Biochemist: The target is the chloroplast thylakoid lumenal 15.0 kDa protein 2 from a monocot: MGFSKVGTFSGLGSADAKVGVNKPELLPKEFSPVLDVAGFLSSGQVEPNTMENRLIQQIVDLEKDTGYKLRILAQNFPDTPGLAIKDFWVPDDRTIVFVADPTFGNIIHFNVGSTVDLDVPRNFWSRVAGKYGNMFYWKEKGEDASIEGAVVAISKCLRDPTNPNNCSEIN

The starting minibinder has 69 residues: MKLPFGFSERVFEETAQGSVDRLEDVLENGGSDEDLEEVLEMGRSYYDFDSLEEIREALMELYRKRKRR

Here is the predicted structure of the unmutated complex.
Amino acid sequence: MGFSKVGTFSGLGSADAKVGVNKPELLPKEFSPVLDVAGFLSSGQVEPNTMENRLIQQIVDLEKDTGYKLRILAQNFPDTPGLAIKDFWVPDDRTIVFVADPTFGNIIHFNVGSTVDLDVPRNFWSRVAGKYGNMFYWKEKGEDASIEGAVVAISKCLRDPTNPNNCSEIN
Amino acid sequence: MKLPFGFSERVFEETAQGSVDRLEDVLENGGSDEDLEEVLEMGRSYYDFDSLEEIREALMELYRKRKRR
Repeated sequence: MGFSKVGTFSGLGSADAKVGVNKPELLPKEFSPVLDVAGFLSSGQVEPNTMENRLIQQIVDLEKDTGYKLRILAQNFPDTPGLAIKDFWVPDDRTIVFVADPTFGNIIHFNVGSTVDLDVPRNFWSRVAGKYGNMFYWKEKGEDASIEGAVVAISKCLRDPTNPNNCSEIN
Repeated sequence: MKLPFGFSERVFEETAQGSVDRLEDVLENGGSDEDLEEVLEMGRSYYDFDSLEEIREALMELYRKRKRR
């Protein structure tokens, strides 16, 4: 049975109705730039020195220093806030949304605002996802290592994107 | 209410390749309707689209571009 079932897919354009997976109850009451729904960022670690807290501090410092707004969601489909994340973070032209989800193999997924797209060299996002998000990497080093490696590379790039060494050196 | 994210074809093409890889596998290797739905639903957290139908159309366009080679 190789027939496409596109006709059984119920596409919705309504702002009032959500079909499929959308679990807003996974969102915390308080704002955070890091949402570890999957538990990738706290395994085997003790407060306050969790990976999550370190990443929050890096994101806050990056935003203070540069104005770029990094936002990280670690999820494992079907456990996802879905569309509700957009109302929670309200992304703008300087926002980077980074979703970590291993479901399709590569754990790293991005969407970025228009100012970020203009400022960052072409192919940067695909190179980050290729280096740190591939299945060999996160299976060997852990999901947390994939996320941290990507954040370090992004932060280096965003702190001076006109410097060719800051966005092109992904190791 | 106006969305603050701009959709850019360049950014979408760069960042959606993993979804297109999975879509290709589903379409060419006998994946189920549930597998297809999963590909589309994954995009709800990060693609700047209003509906699953828009996600499907965008991913299918990238898939067709890939196959034209």

Where do they meet?

Structural biologist: The binder's first two helices and nearby loops cover target strands bearing Val97, Val99 and His109 through Val112. Around these lie target Asp117, Trp125, Lys86 and the loop residues Phe9, Phe77 and Phe104. All structures and binding changes here are computed, not measured. Each step is compared with the reference, the best design so far.

Biochemist: True or false: histidine in place of Asp33, with alanine in place of Ser45, boosts affinity. In binder helix 2, Asp33 rests against target Lys5, while Ser45 grazes target Gln75 and its neighbours.

Structural biologist: False; predicted affinity goes down. The variant has no reliable placement, and neither substitution can be blamed individually.

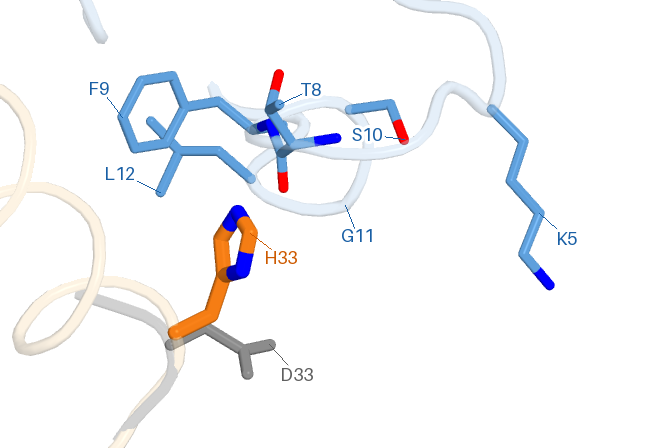
Histidine (orange) in place of Asp33 (gray), with target Lys5, Thr8 and Phe9 (blue). Each close-up shows one of several predicted models, with close polar atoms joined by dashes; the discussion ignores those that don't recur across predictions.

Biochemist: Choose a label, beneficial, detrimental or neutral, for valine in place of Glu38 with phenylalanine in place of Ser51. Glu38, in helix 2, meets target Phe77 and Phe104; loop residue Ser51 has no consistent partner.

Structural biologist: Strongly detrimental, as modelled. No clear binding mode emerges. Valine's poor helix propensity could contribute, as could an exposed phenylalanine.

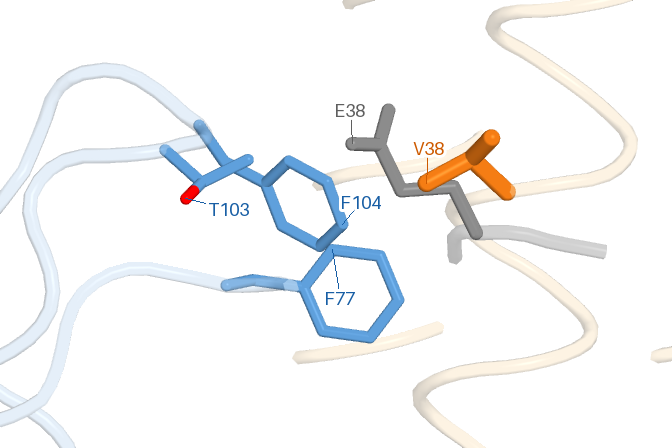
Valine in place of Glu38, overlaid on the reference pose beside target Phe77 and Phe104.

Biochemist: Rate leucine in place of Arg10. This helix 1 arginine forms a salt bridge with target Asp117 and hydrogen-bonds to its backbone, but lies against positively charged target Arg122.

Structural biologist: Very harmful, the prediction says. The new contacts are uncertain, but losing the Asp117 pairing probably outweighs any relief from charge repulsion.

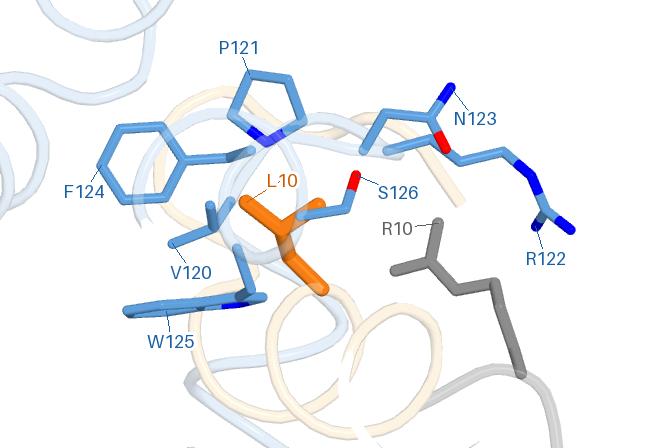
Leucine in place of Arg10, overlaid on the reference pose near target Val120 and Arg122.

Biochemist: Would aspartate in place of Glu14, with lysine in place of Glu53, raise affinity? Glu14, in helix 1, hydrogen-bonds to the target backbone from Asn123 to Ser126. Glu53, in helix 3, touches target Phe9.

Structural biologist: No, computed affinity falls, and the complex is poorly defined. Aspartate may be too short to reach that backbone, though the charge reversal could also matter.

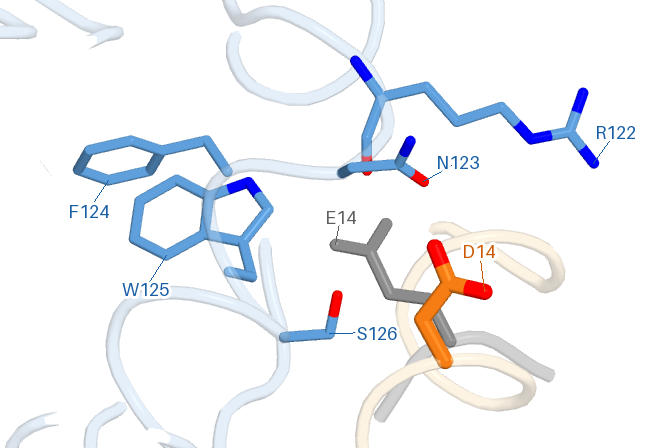
Aspartate in place of Glu14, with target Arg122 through Ser126.

Biochemist: Which label fits histidine in place of Pro4, a loop residue that only skims target Pro91 and Asp92?

Structural biologist: Detrimental, by a large predicted margin, with no dependable pose. Such light contacts don't explain it; perhaps proline's rigidity organizes the loop.

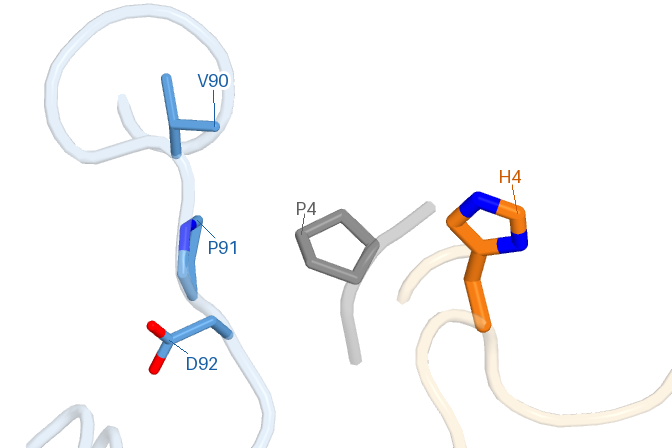
Histidine in place of Pro4, overlaid on the reference pose beside target Pro91 and Asp92.

Biochemist: Rate serine in place of Phe49, which brushes target Leu83 and Lys86 from the loop after helix 2.

Structural biologist: It is expected to be very harmful. The binder cannot be placed with confidence. Since the ring hardly meets the target, it may instead support the binder's own fold.

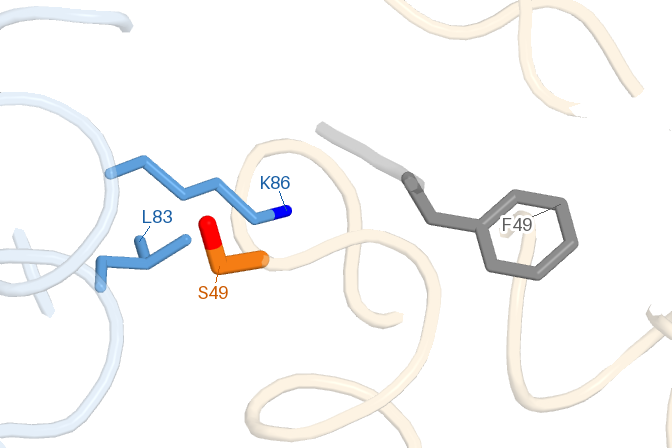
Serine in place of Phe49, overlaid on the reference pose near target Leu83 and Lys86.

Biochemist: True or false: glutamine in place of Glu14, with phenylalanine in place of Tyr47, strengthens binding. Glu14 holds the backbone around target Trp125, and Tyr47's backbone hydrogen-bonds to target Lys86.

Structural biologist: False; modelled binding weakens, and the contacts are unresolved. A charge and a hydroxyl disappear together, so this step cannot separate their effects.

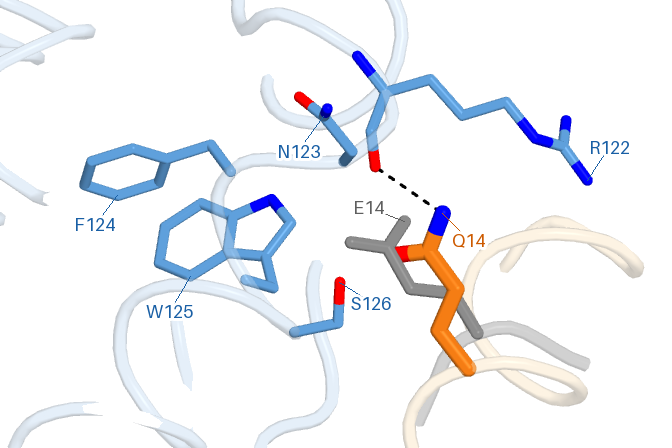
Glutamine in place of Glu14, with target Asn123, Trp125 and Ser126.

Biochemist: Choose a label for glutamine in place of Arg10, the partner of target Asp117.

Structural biologist: Detrimental in the prediction, though less so than leucine. The placement is again uncertain. Glutamine can donate hydrogen bonds, which may soften the loss, but lacks arginine's charge and reach.

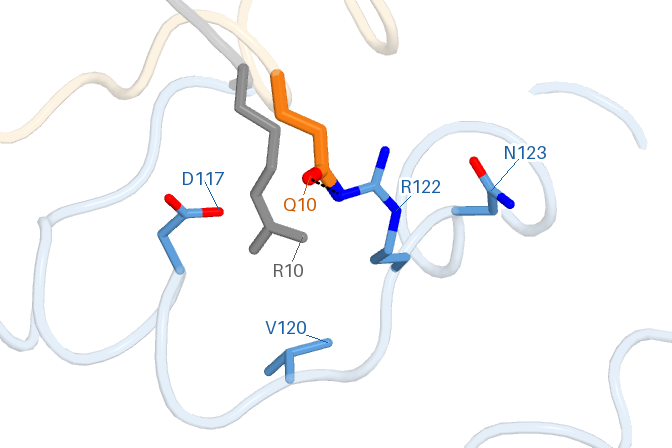
Glutamine in place of Arg10, with target Asp117 and Arg122.

Biochemist: How do you rate tyrosine in place of Phe49, at the fringe of target Leu83 and Lys86?

Structural biologist: Most likely harmful, with a smaller computed loss than serine. No trustworthy arrangement emerges. Keeping the ring may preserve some packing, while the hydroxyl may suit its surroundings poorly.

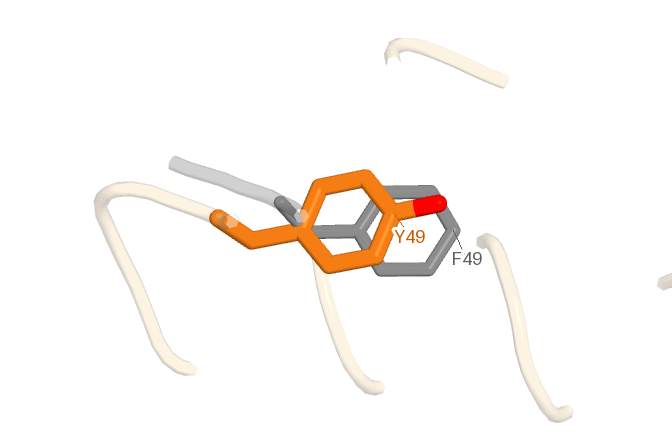
Tyrosine in place of Phe49, with no target residue close enough to draw.

Biochemist: Does glutamine in place of Glu14 alone boost affinity? That glutamate faces the target backbone from Asn123 to Ser126.

Structural biologist: No, predicted affinity drops sharply, leaving no clear pose. Together with the aspartate result, this suggests that the backbone NH groups prefer a carboxylate at glutamate's reach. The milder loss alongside binder Phe47 hints at some compensation.

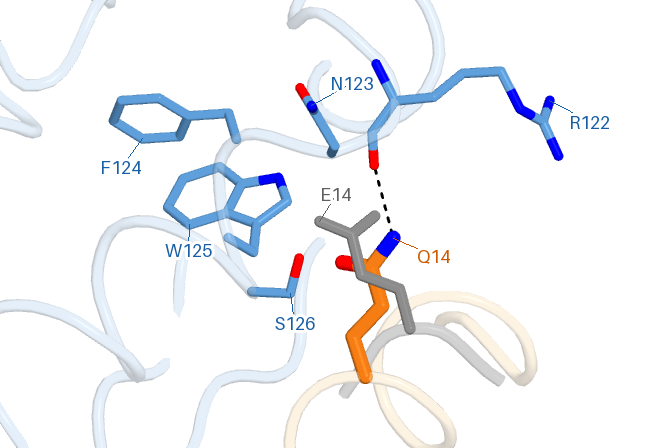
Glutamine in place of Glu14, with target Arg122 through Ser126.

Biochemist: Label glutamate in place of Val11, a helix 1 residue nestled against target Val112 and Asp117.

Structural biologist: Strongly detrimental, as computed. The geometry is unresolved, but a carboxylate would probably be costly to bury between a hydrophobic side chain and another acid.

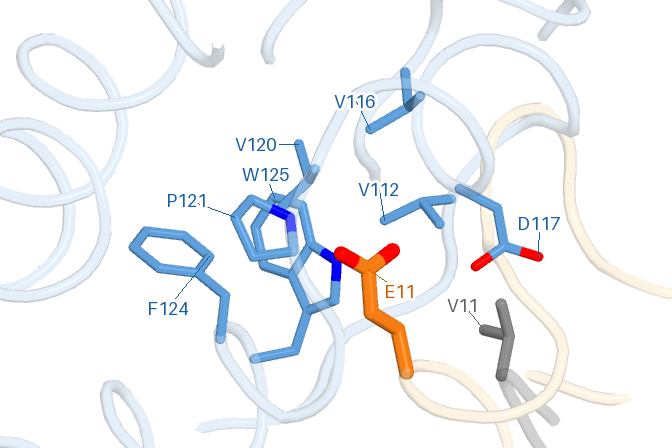
Glutamate in place of Val11, overlaid on the reference pose near target Val112, Asp117 and Trp125.

Biochemist: Rate leucine in place of Tyr46 with glutamate in place of Arg56. Tyr46, in helix 2, lies on target Val99 and His109, its backbone bonding to target Asn111. Arg56, in helix 3, touches target Phe9.

Structural biologist: Highly beneficial, by prediction; this becomes the reference. Both new residues keep those contacts, but the pose shifts. Binder Phe5 gains packing against target Lys86 and a backbone bond with target Asp93, and binder Gly6 bonds to target Ser114. Binder Glu38 leaves target Phe77 and Phe104, and Arg10 stops packing against target Arg122. The smaller leucine may seat better on the strands, though neither substitution is isolated.

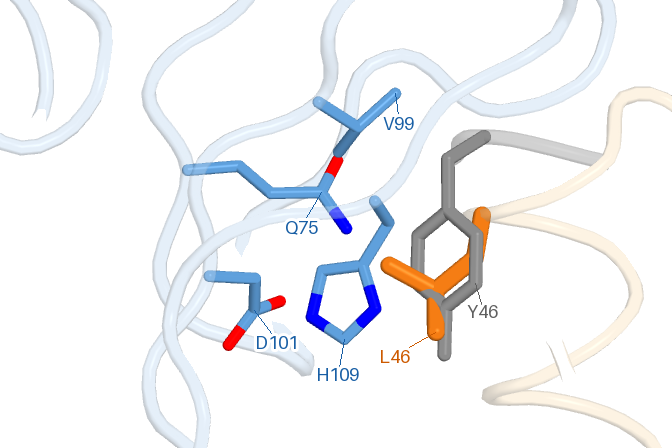
Leucine in place of Tyr46, with the old binder overlaid on the new pose beside target Val99 and His109.

Biochemist: True or false: leucine in place of Phe5, with tryptophan in place of Phe49, improves affinity. Loop residue Phe5 meets target Lys86, Pro91 and Asp93; Phe49 still grazes target Leu83 and Lys86.

Structural biologist: False; modelled affinity falls steeply, without a convincing complex. Leucine may underfill one site, or tryptophan may crowd the other.

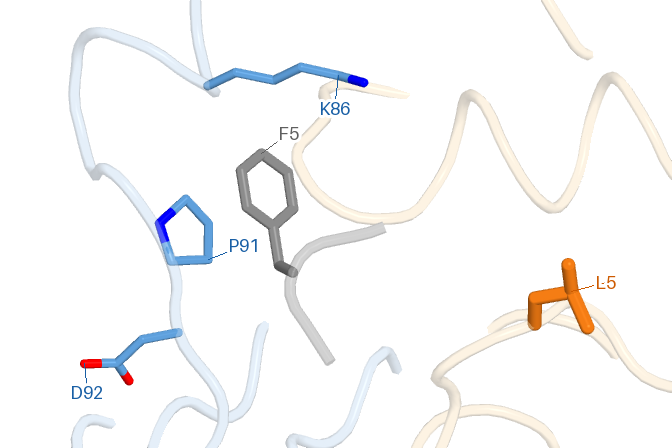
Leucine in place of Phe5, overlaid on the reference pose near target Lys86 and Pro91.

Biochemist: Choose a label for threonine in place of Glu37 with phenylalanine in place of Glu56. From helices 2 and 3, both glutamates touch target Phe9.

Structural biologist: Detrimental, as predicted. Phe56 covers target Gly7 through Phe9, but Thr37 has no stable contact, and binder Arg10 loses a hydrogen bond to target Val120's backbone. Threonine's weak helix preference might outweigh the added packing.

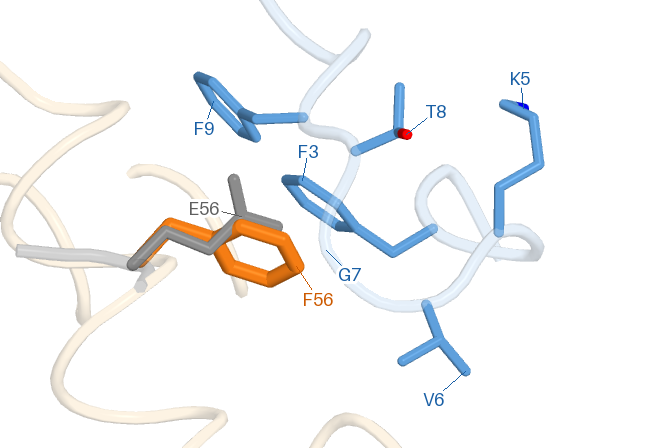
Phenylalanine in place of Glu56, with target Gly7, Thr8 and Phe9.

Biochemist: Rate glutamine in place of Asp33, which now has no persistent target contact.

Structural biologist: Neutral, most likely; predicted binding is about level, so the reference stays. Gln33 just reaches target Thr8 and Phe9, and Arg10's bond to target Val120 is lost. The position seems peripheral in this pose.

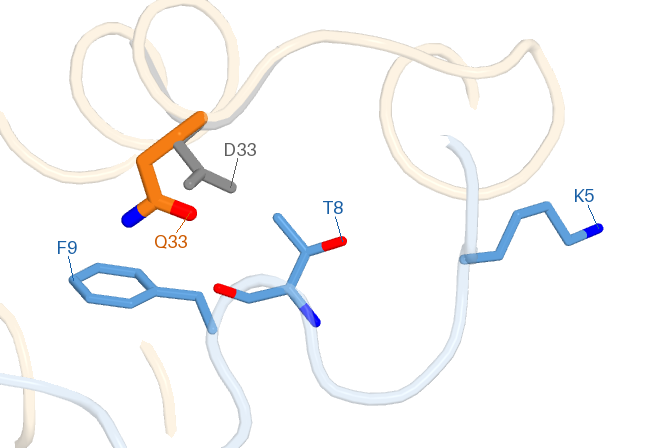
Glutamine in place of Asp33, with target Lys5, Thr8 and Phe9.

Biochemist: Would asparagine in place of Thr15, with glutamine in place of Arg44, boost affinity? Thr15, in helix 1, touches target Phe110 and bonds to its backbone. Arg44, in helix 2, hydrogen-bonds to target Asn22 and the Val21 backbone, and leans on target Leu83.

Structural biologist: Yes, predicted affinity goes up, and both carry forward. Asn15 keeps threonine's contacts. Gln44 keeps the Val21 bond and meets target Gly20. Binder Arg10 regains packing against target Arg122, while binder Phe5, Arg10 and Glu14 lose bonds to the target backbone at Asp93, Val120 and Asn123, respectively. These contacts don't clearly explain the gain or assign it to either substitution.

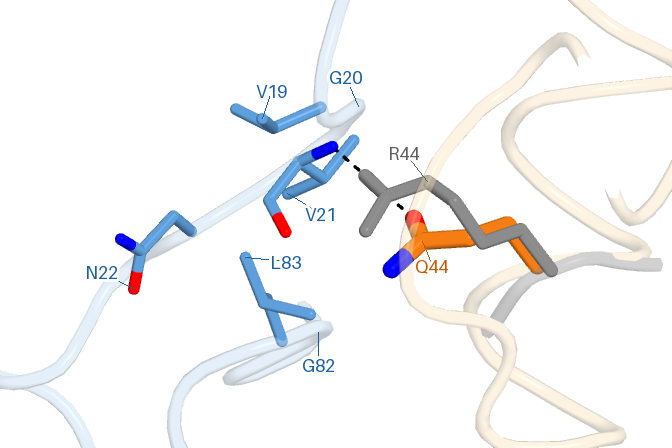
Glutamine in place of Arg44, with target Gly20, Val21, Asn22 and Leu83.

Biochemist: Label threonine in place of Leu40 with leucine in place of Phe49. Leu40, in helix 2, currently lacks a regular target partner, and Phe49 skims target Leu83.

Structural biologist: Strongly detrimental in the model, with no reliable placement. Interface contacts offer little explanation; the binder's internal packing may suffer.

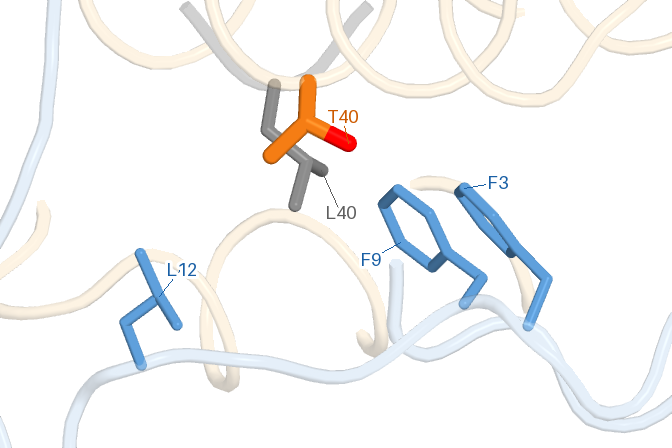
Threonine in place of Leu40, with target Phe3, Phe9 and Leu12.

Biochemist: Rate leucine in place of Glu56, which makes no lasting target contact in this reference.

Structural biologist: Neutral, as computed, and it is not kept. Leu56 meets target Val6 and Phe9, and binder Leu27 reaches target Gly2 and Val6. Binder Glu41 loses target Val21, and Gln44's bond moves from there to target Gly20. The gains and losses may cancel.

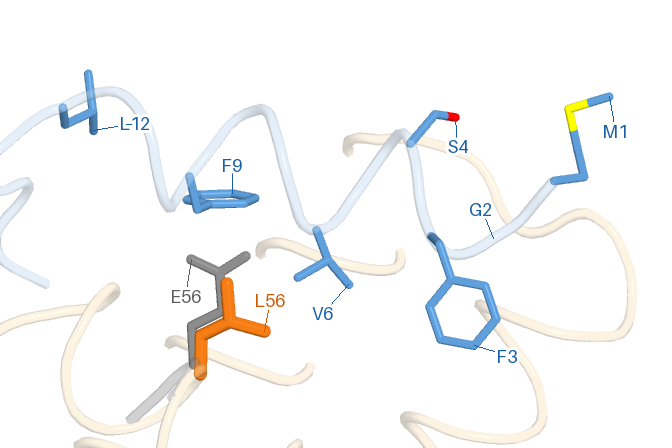
Leucine in place of Glu56, with target Val6 and Phe9.

Biochemist: True or false: leucine in place of Asp48 boosts affinity. This loop aspartate rests against target Lys86.

Structural biologist: True, predicted affinity rises, and the substitution is kept. Leu48 packs against target Ile85 and Val97 while its backbone hydrogen-bonds to target Lys86. A nonpolar side chain probably suits that hydrophobic patch better than a carboxylate.

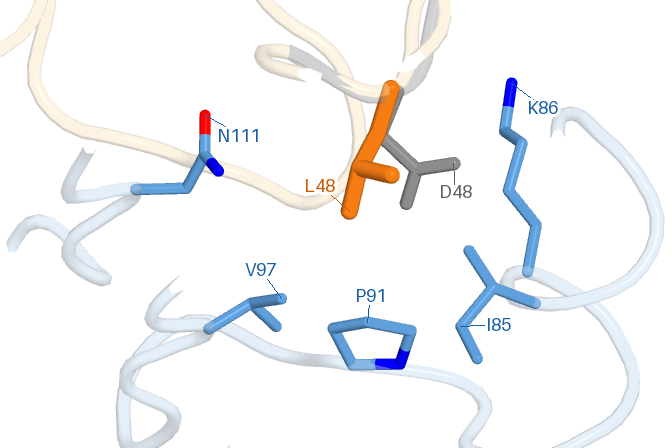
Leucine in place of Asp48, with target Ile85, Lys86 and Val97.

Biochemist: Which design is best overall?

Structural biologist: The one carrying Asn15, Gln44, Leu46, Leu48 and Glu56: MKLPFGFSERVFEENAQGSVDRLEDVLENGGSDEDLEEVLEMGQSLYLFDSLEEIEEALMELYRKRKRR

Its predicted binding is far better than the starting design's, and its interface is modelled with confidence.

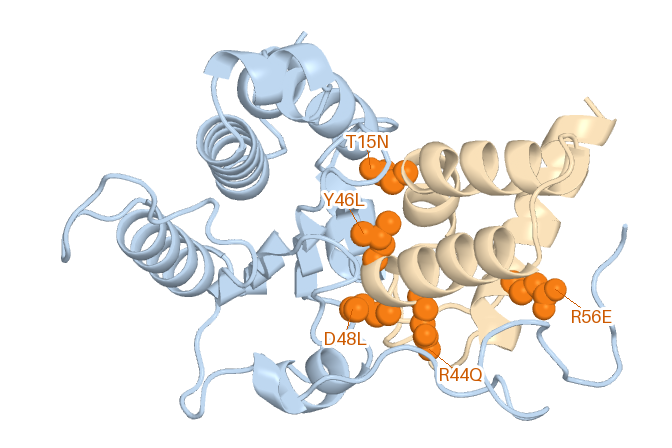
The final complex, with the target pale blue, the binder pale orange and side chains that differ from the start as orange spheres.

Biochemist: What does this target want from a binder?

Structural biologist: The predictions favor a hydrophobic centre: binder Leu46 on target Val99 and His109, Leu48 on target Ile85 and Val97, and Val11 against target Phe110, Val112 and Trp125. Binder Phe5 and Phe7 cover target Pro91, Met42 meets target Phe77 and Phe104, and Leu40 and Leu52 meet target Phe9.

Around that centre, they favor arginine at binder position 10 to pair with target Asp117. Glutamate is preferred at 14, although its early backbone bonds are not evident in the final complex. Neutral amides fit at 15 and 44, but these, like Leu46 and Glu56, arrive as a pair, so individual credit is uncertain.

They disfavor an acid at binder position 11, an uncharged residue at 10, and histidine at 4. Every variant replacing Phe49 also fares worse, so even a residue at the margin of the interface can be worth preserving.